# Side-chain substitutions in a minibinder for a WXG100 protein

The target was a WXG100 family type VII secretion target from Janibacter, possibly a single domain of the protein. The site lay mostly along its helices, where aliphatic and aromatic side chains mixed with polar ones, and extended into loops.

Target sequence: MAWLGMNLETVSGEIPKWSSLSEEVGSIINNTNTQVQAANEAWNGTDSDQFVGDWNDKYRPALEQIKQMIDQLVDQLTQDVNQQRETSGA

Starting 70-residue binder: DLFKLLKENKSKFKRFVKKNPKFSKKLKEADEEVFKELEKELEKINPELAKKVKKILKEFKEFKKIVKEL

The predicted pose of the binder on its target:
């Protein structure tokens, strides 16, 4: 109900775009995890060791937090759209 | 654009944030400087991923700016 009075057509068109952004963040996480795994097998440099550590300790958790925030917004918008449609007798 | 809808509906977004204290906590804990560091490091390894992170960082900065105006 936080988004009560929204234009259903406009909001329904934006929800997939927000979901796509969440998927894009997930793709960044997955691709970087793959590169970190490959780095453990091929890299011998101090810079790559530091990035692997920073990725696991700092960067990945930050991206996961952003993804969760986007997903919460998508969930709330979806609930509000469904409530408006149910009121209309869908 | 991800946060264009939020800009156009600031009062609704403010209400959402107030009703969702876990969301507000996550937003306060999020640090843009971490994403700036990630962008720089990814540029060395995968410039295409770095571009995606740069886009996410821009969207996130606008997001926090809107919330700060609450």
């Amino acid at each position: 109900m936080a988004w009560l009075g929204m234009n259903l057509e406009t909001v329904s068109g934006e929800i997939p775009k927000w979901s796509s952004l969440s998927e894009e963040v997930g793709s960044i996480i997955n691709n970087t995890n793959t590169q970190v795994q490959a780095a453990n097998e091929a890299w011998n440099g101090t810079d790559s060791d530091q990035f692997v550590g920073d990725w696991n300790d700092k960067y990945r958790p930050a991206l996961e937090q952003i993804k969760q925030m986007i997903d919460q917004l998508v969930d709330q918008l979806t609930q509000d759209v469904n409530q408006q449609r149910e009121t209309s007798g869908a | 654009d991800l946060f264009k809808l939020l800009k156009e509906n600031k009062s609704k977004f403010k209400r959402f944030v107030k009703k969702n204290p876990k969301f507000s906590k996550k937003l306060k804990e999020a640090d843009e400087e971490v994403f700036k560091e990630l962008e720089k490091e990814l540029e060395k390894i995968n410039p295409e991923l770095a571009k995606k992170v740069k886009k996410i960082l821009k969207e996130f900065k606008e997001f926090k700016k809107i919330v700060k105006e609450l």

None of these binders was made or assayed; all structures and binding effects were computed. Each variant was built from, and compared with, the best design so far, called the baseline. Substitutions always refer to the binder.

## E37Y and V53W

Placing aromatic rings in helices 4 and 5, E37Y and V53W were predicted to diminish binding. Neither the starting design nor this variant docked reliably, so contacts offered no explanation.

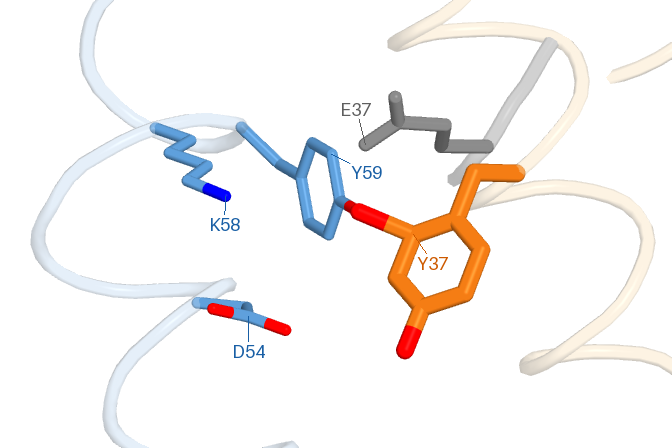
E37Y near target D54, K58 and Y59, with the old side chain gray, the new one orange and target residues blue. Throughout, dashed lines are the polar contacts of just the one model drawn; only those that persist from model to model count as bonds in the text.

## F16H and I56Y

F16H in helix 2 and I56Y in helix 5 together underperformed in silico. Both introduced polar groups at hydrophobic positions, but the binder's placement remained too uncertain to interpret.

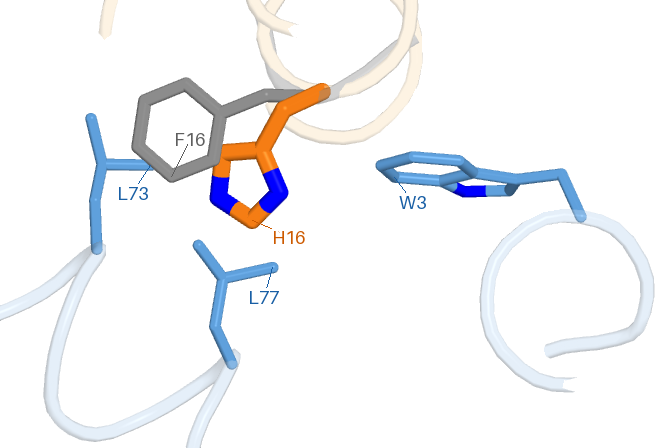
F16H near target W3, L73 and L77, with the old binder overlaid on the new pose.

## K12F and L38S

With K12F and L38S, the binder was less likely to bind, by the model. Helix 2 traded a charge for a ring and helix 4 lost hydrophobic bulk, again without a dependable interface.

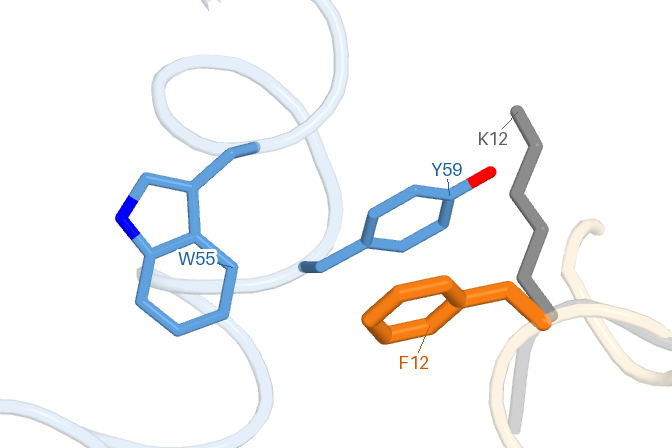
K12F near target W55 and Y59, with the old binder overlaid on the new pose.

## K26V and F35D

The combination of K26V and F35D was predicted to diminish binding. It removed a positive charge from helix 3 and put an acid in place of a ring in helix 4; docking stayed unresolved.

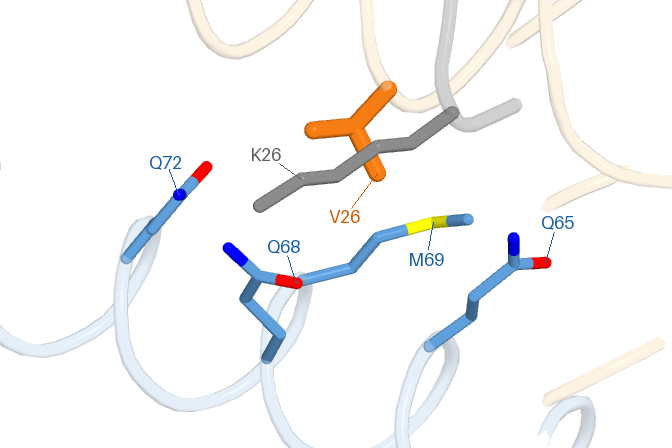
K26V near target Q65, Q68, M69 and Q72.

## L5F and F16L

L5F and F16L, which exchanged leucine and phenylalanine between helices 1 and 2, underperformed in silico. Composition was unchanged, and no trustworthy contacts showed why the arrangement mattered.

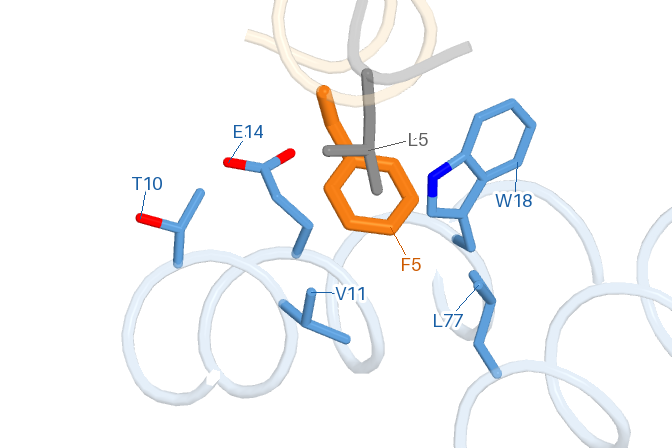
L5F near target V11, E14, W18 and L77.

## L42H

L42H alone made binding less likely, by the model. Histidine may have disturbed hydrophobic packing around helix 4, although the uncertain complex could not confirm this.

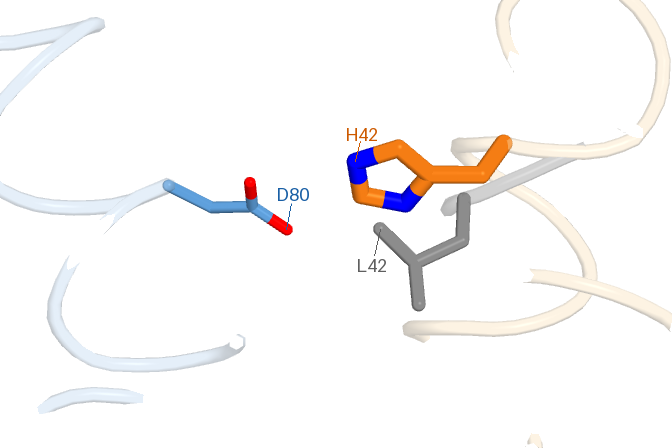
L42H near target D80, with the old binder overlaid on the new pose.

## L38F

L38F left predicted binding essentially unchanged. The larger hydrophobic side chain in helix 4 did not settle the docking, and the starting design remained the baseline.

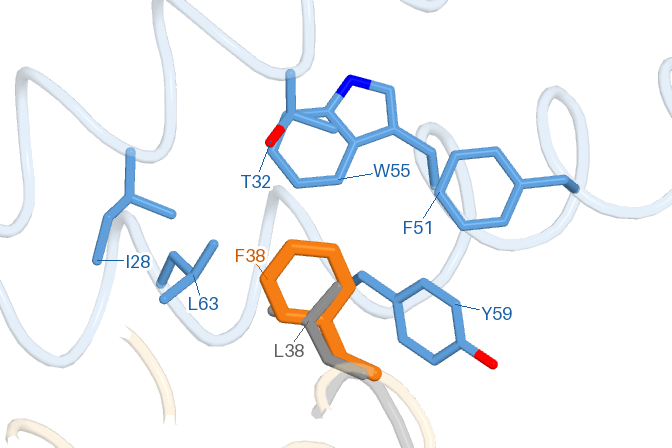
L38F near target F51, W55, Y59 and L63.

## K26R

K26R was predicted to boost binding and became the baseline. The binder now had a well-defined position, with R26 in helix 3 resting against target Q65 and M69 and hydrogen bonding to target Q68. Arginine keeps lysine's charge but ends in a broad, flat guanidinium group, which plausibly suited this glutamine-rich surface better.

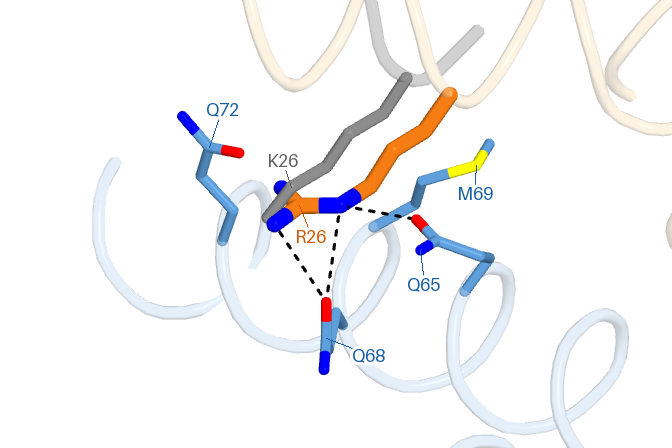
K26R near target Q65, Q68, M69 and Q72.

## L49D

The L49D variant outperformed the baseline in silico and replaced it. In helix 5, leucine had leaned against target N31; aspartate hydrogen bonded to that residue and contacted target I28. Giving the amide a polar partner apparently outweighed the loss of contacts between binder L5 and target L77 and between binder N46 and target Q35.

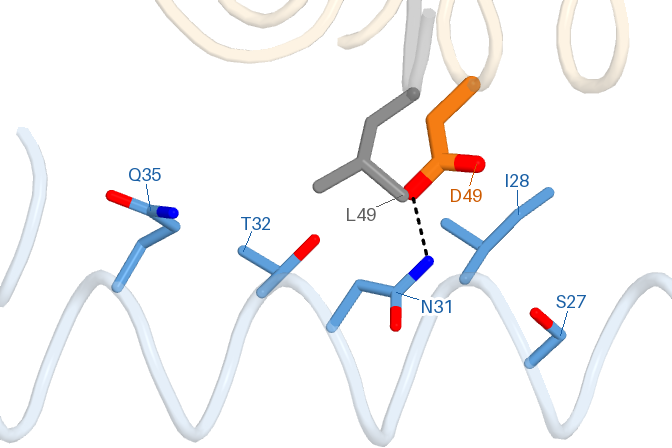
L49D near target I28, N31, T32 and Q35.

## F13I and N20T

F13I with N20T was far less likely to bind, by the model. F13 in helix 2 had lain against target W3, and the loop residue N20 had hydrogen bonded to target Q72. After substitution, reliable docking was lost altogether. Either the missing ring or the missing amide could have been responsible.

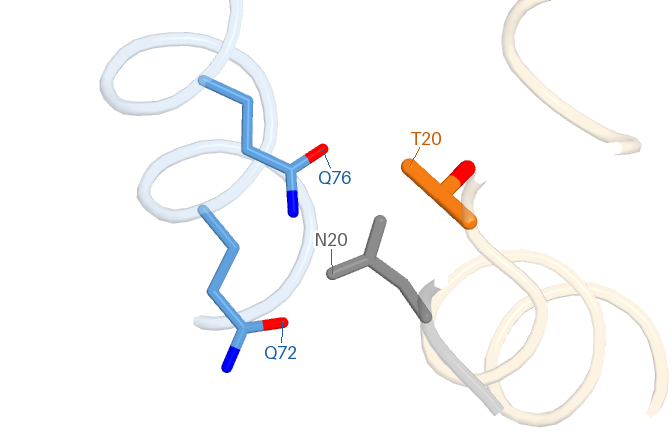
N20T near target Q72 and Q76.

## L2A

L2A was predicted to diminish binding sharply. In the binder's N-terminal loop, leucine had only grazed target E14, W18 and L21, whereas alanine contacted L21 and made a backbone hydrogen bond to W18. Binder F63 lost target W18, but nearby binder residues gained contacts, so the interface did not readily explain the size of the decline.

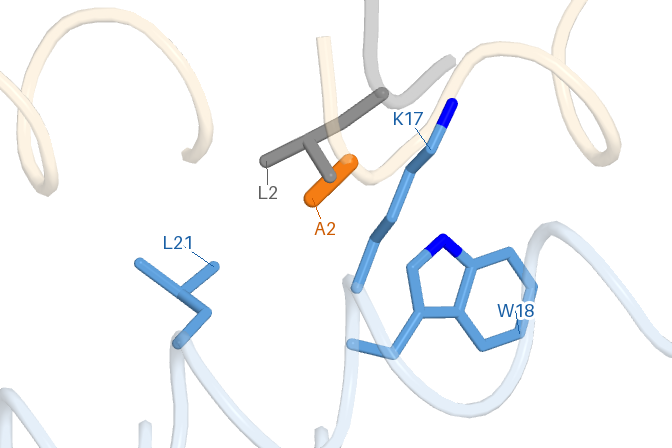
L2A near target K17, W18 and L21.

## L2M and L5I

Together, L2M and L5I outperformed in silico, and both were carried forward. Where leucine had made glancing contact, M2 lay against target K17, W18 and L21, with a backbone hydrogen bond to W18. In helix 1, I5 kept leucine's contact with target E14 and added W3 and V11. Flexible methionine and branched isoleucine probably fitted this partly hydrophobic patch more closely, though their contributions were not separated.

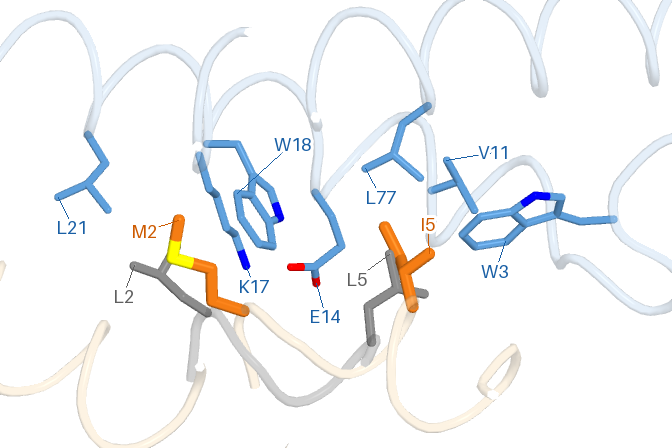
L2M and L5I near target W3, V11, E14, K17, W18 and L21.

## F35I and K61I

F35I with K61I was more likely to bind, by the model, and became the baseline. I35 in helix 4 met the same target residues as phenylalanine had: A62, L63 and I66. Neighboring binder V34 gained contact with target K58. Position 61 in helix 5 had no persistent target contact before or after, which pointed toward position 35 without isolating it.

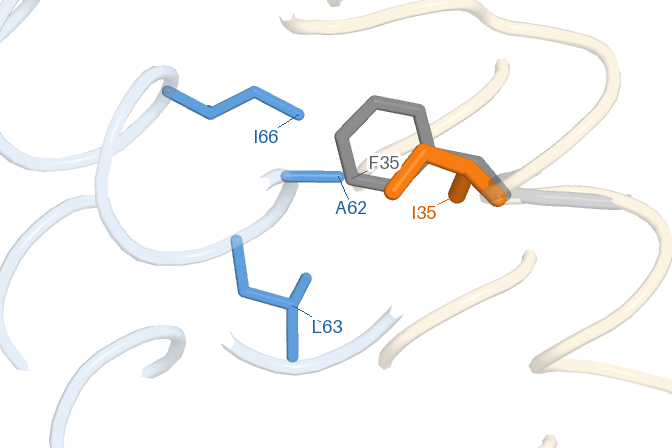
F35I near target A62, L63 and I66.

## I35F

The reversion I35F, with I61 retained, underperformed in silico. Position 35 still touched target A62, L63 and I66, but binder I56 lost target I66, binder F60 lost target M69, and binder I5 lost target T10. This isolated a preference for isoleucine, perhaps because its smaller bulk let helix 5 sit closer to the target.

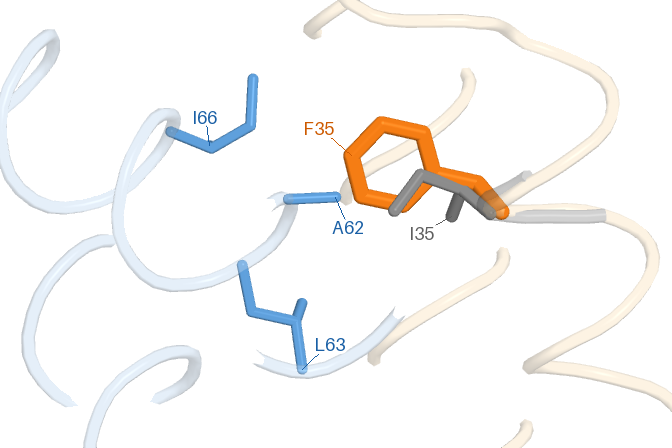
I35F near target A62, L63 and I66.

## I5R and K44R

A large drop in binding was predicted for I5R with K44R. Binder I5 had contacted target W3, T10, V11 and E14, with a backbone hydrogen bond to E14. Arginine retained only E14, forming a salt bridge, and approached the like-charged target K17. R44 in helix 4 merely brushed target D47, where lysine had had no steady partner. Lost hydrophobic packing and repulsion at position 5 seemed the likelier causes.

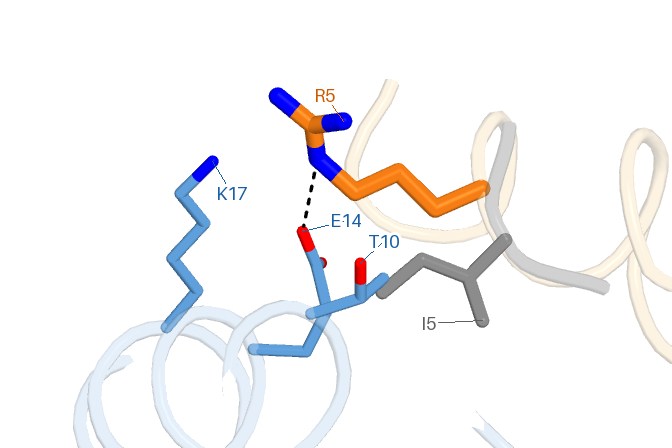
I5R near target T10, E14 and K17, with the old binder overlaid on the new pose.

## F23R and V53I

The F23R and V53I variant underperformed badly in silico. F23 in helix 3 had covered target M69, Q72 and L73; arginine found no lasting partner. I53 in helix 5 kept valine's contact with target I28 and added L63. The binder shifted, and its F3 and L6 lost target W18. Replacing an interface ring with a charge was probably the more disruptive change.

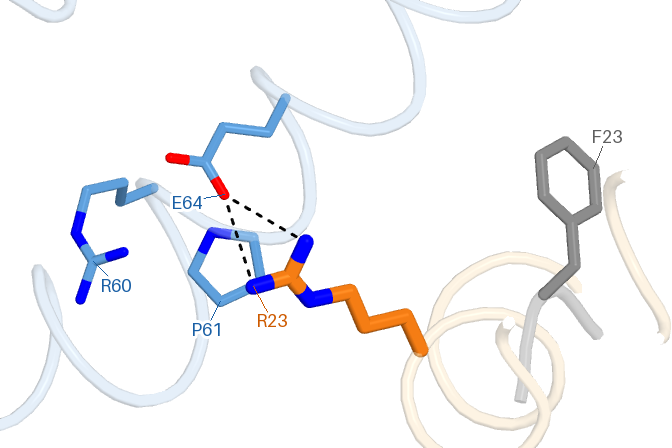
F23R near target R60, P61 and E64, with the old binder overlaid on the new pose.

## I5D

I5D alone made binding much less likely, by the model. Aspartate gave up isoleucine's contacts, touched target M6 instead, and sat near the negatively charged target E14. Binder R26 also lost target Q65. Together with the arginine variant, this suggested that a site flanked by both acid and base was best filled by an uncharged, hydrophobic residue.

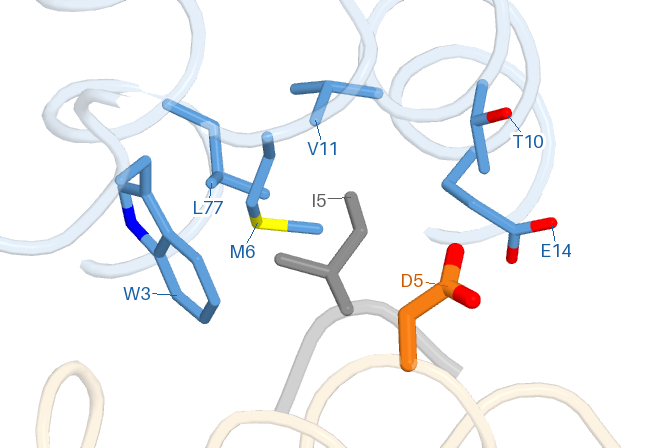
I5D near target W3, M6, T10, V11 and E14.

## L6A and F13P

L6A and F13P together were predicted to diminish binding greatly. Both positions still touched target W3, but shortening L6 in helix 1 removed its contact with target W18. Binder F16 and N20 lost target Q72, and binder F23 lost target L73. Proline, lacking a backbone amide hydrogen, may also have distorted helix 2; neither substitution was examined alone.

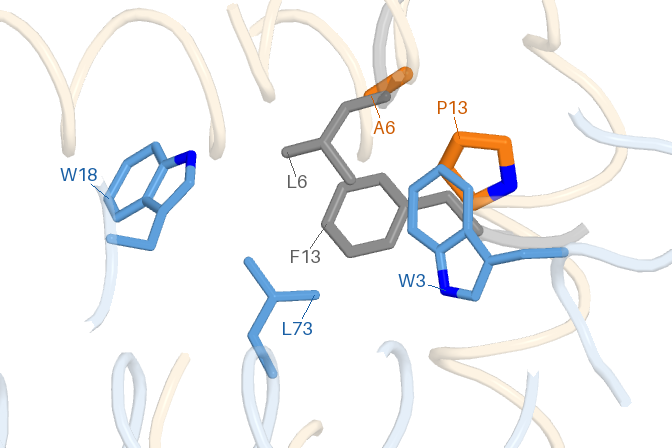
L6A and F13P near target W3, W18 and L73.

## F3K

F3K underperformed in silico. In the N-terminal loop, phenylalanine had rested on target W18, while lysine made no stable contact. Adjacent binder M2 lost both target L21 and its backbone hydrogen bond to W18. The ring therefore seemed to help hold the loop in place.

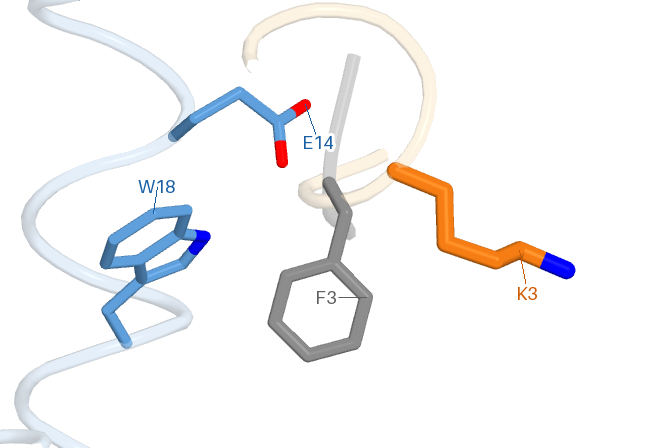
F3K near target E14 and W18.

## The resulting design

The best design carried L2M, L5I, K26R, F35I, L49D and K61I. It far outperformed the starting design in silico, and its interface was modelled with confidence.

Final sequence: DMFKILKENKSKFKRFVKKNPKFSKRLKEADEEVIKELEKELEKINPEDAKKVKKILKEFIEFKKIVKEL

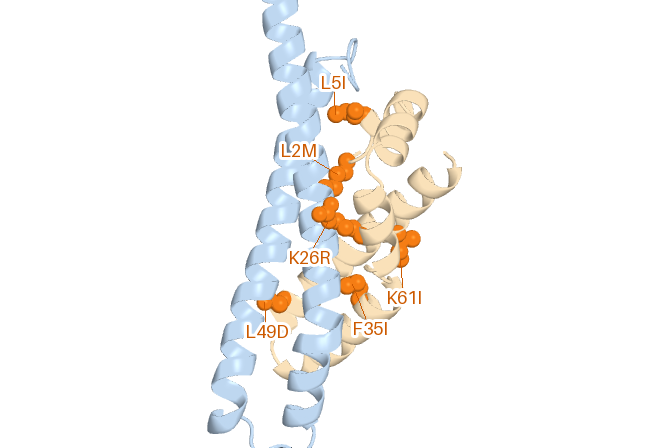
The final complex, with the target pale blue, the binder pale orange and side chains that differ from the start as orange spheres.

## What this target wanted from a binder

The predictions favored hydrophobic cover for the target's W3 and W18 region, supplied by binder M2, F3, I5, L6, F13 and F16. Binder F23 lay over target M69 and L73, and isoleucine was preferred to phenylalanine at binder position 35, against target A62, L63 and I66. Binder L38, I45, I56 and F60 extended the modelled hydrophobic interface, although their individual contributions were not established.

Beside the target's amides, the predictions favored hydrogen-bonding side chains: binder R26 for target Q68 and binder D49 for target N31. The final model also paired binder N20 with target Q72, and showed salt bridges from binder E37 to target K58 and binder K55 to target E24.

Single substitutions argued against alanine at binder position 2, lysine at 3, aspartate at 5 and histidine at 42. Paired ones, less conclusively, argued against arginine at 5 or 23 and against giving up L6, F13 or N20. Overall, the predictions favored well-fitted nonpolar side chains on the hydrophobic patches, with charges reserved for positions that offered a polar partner and no like charge nearby.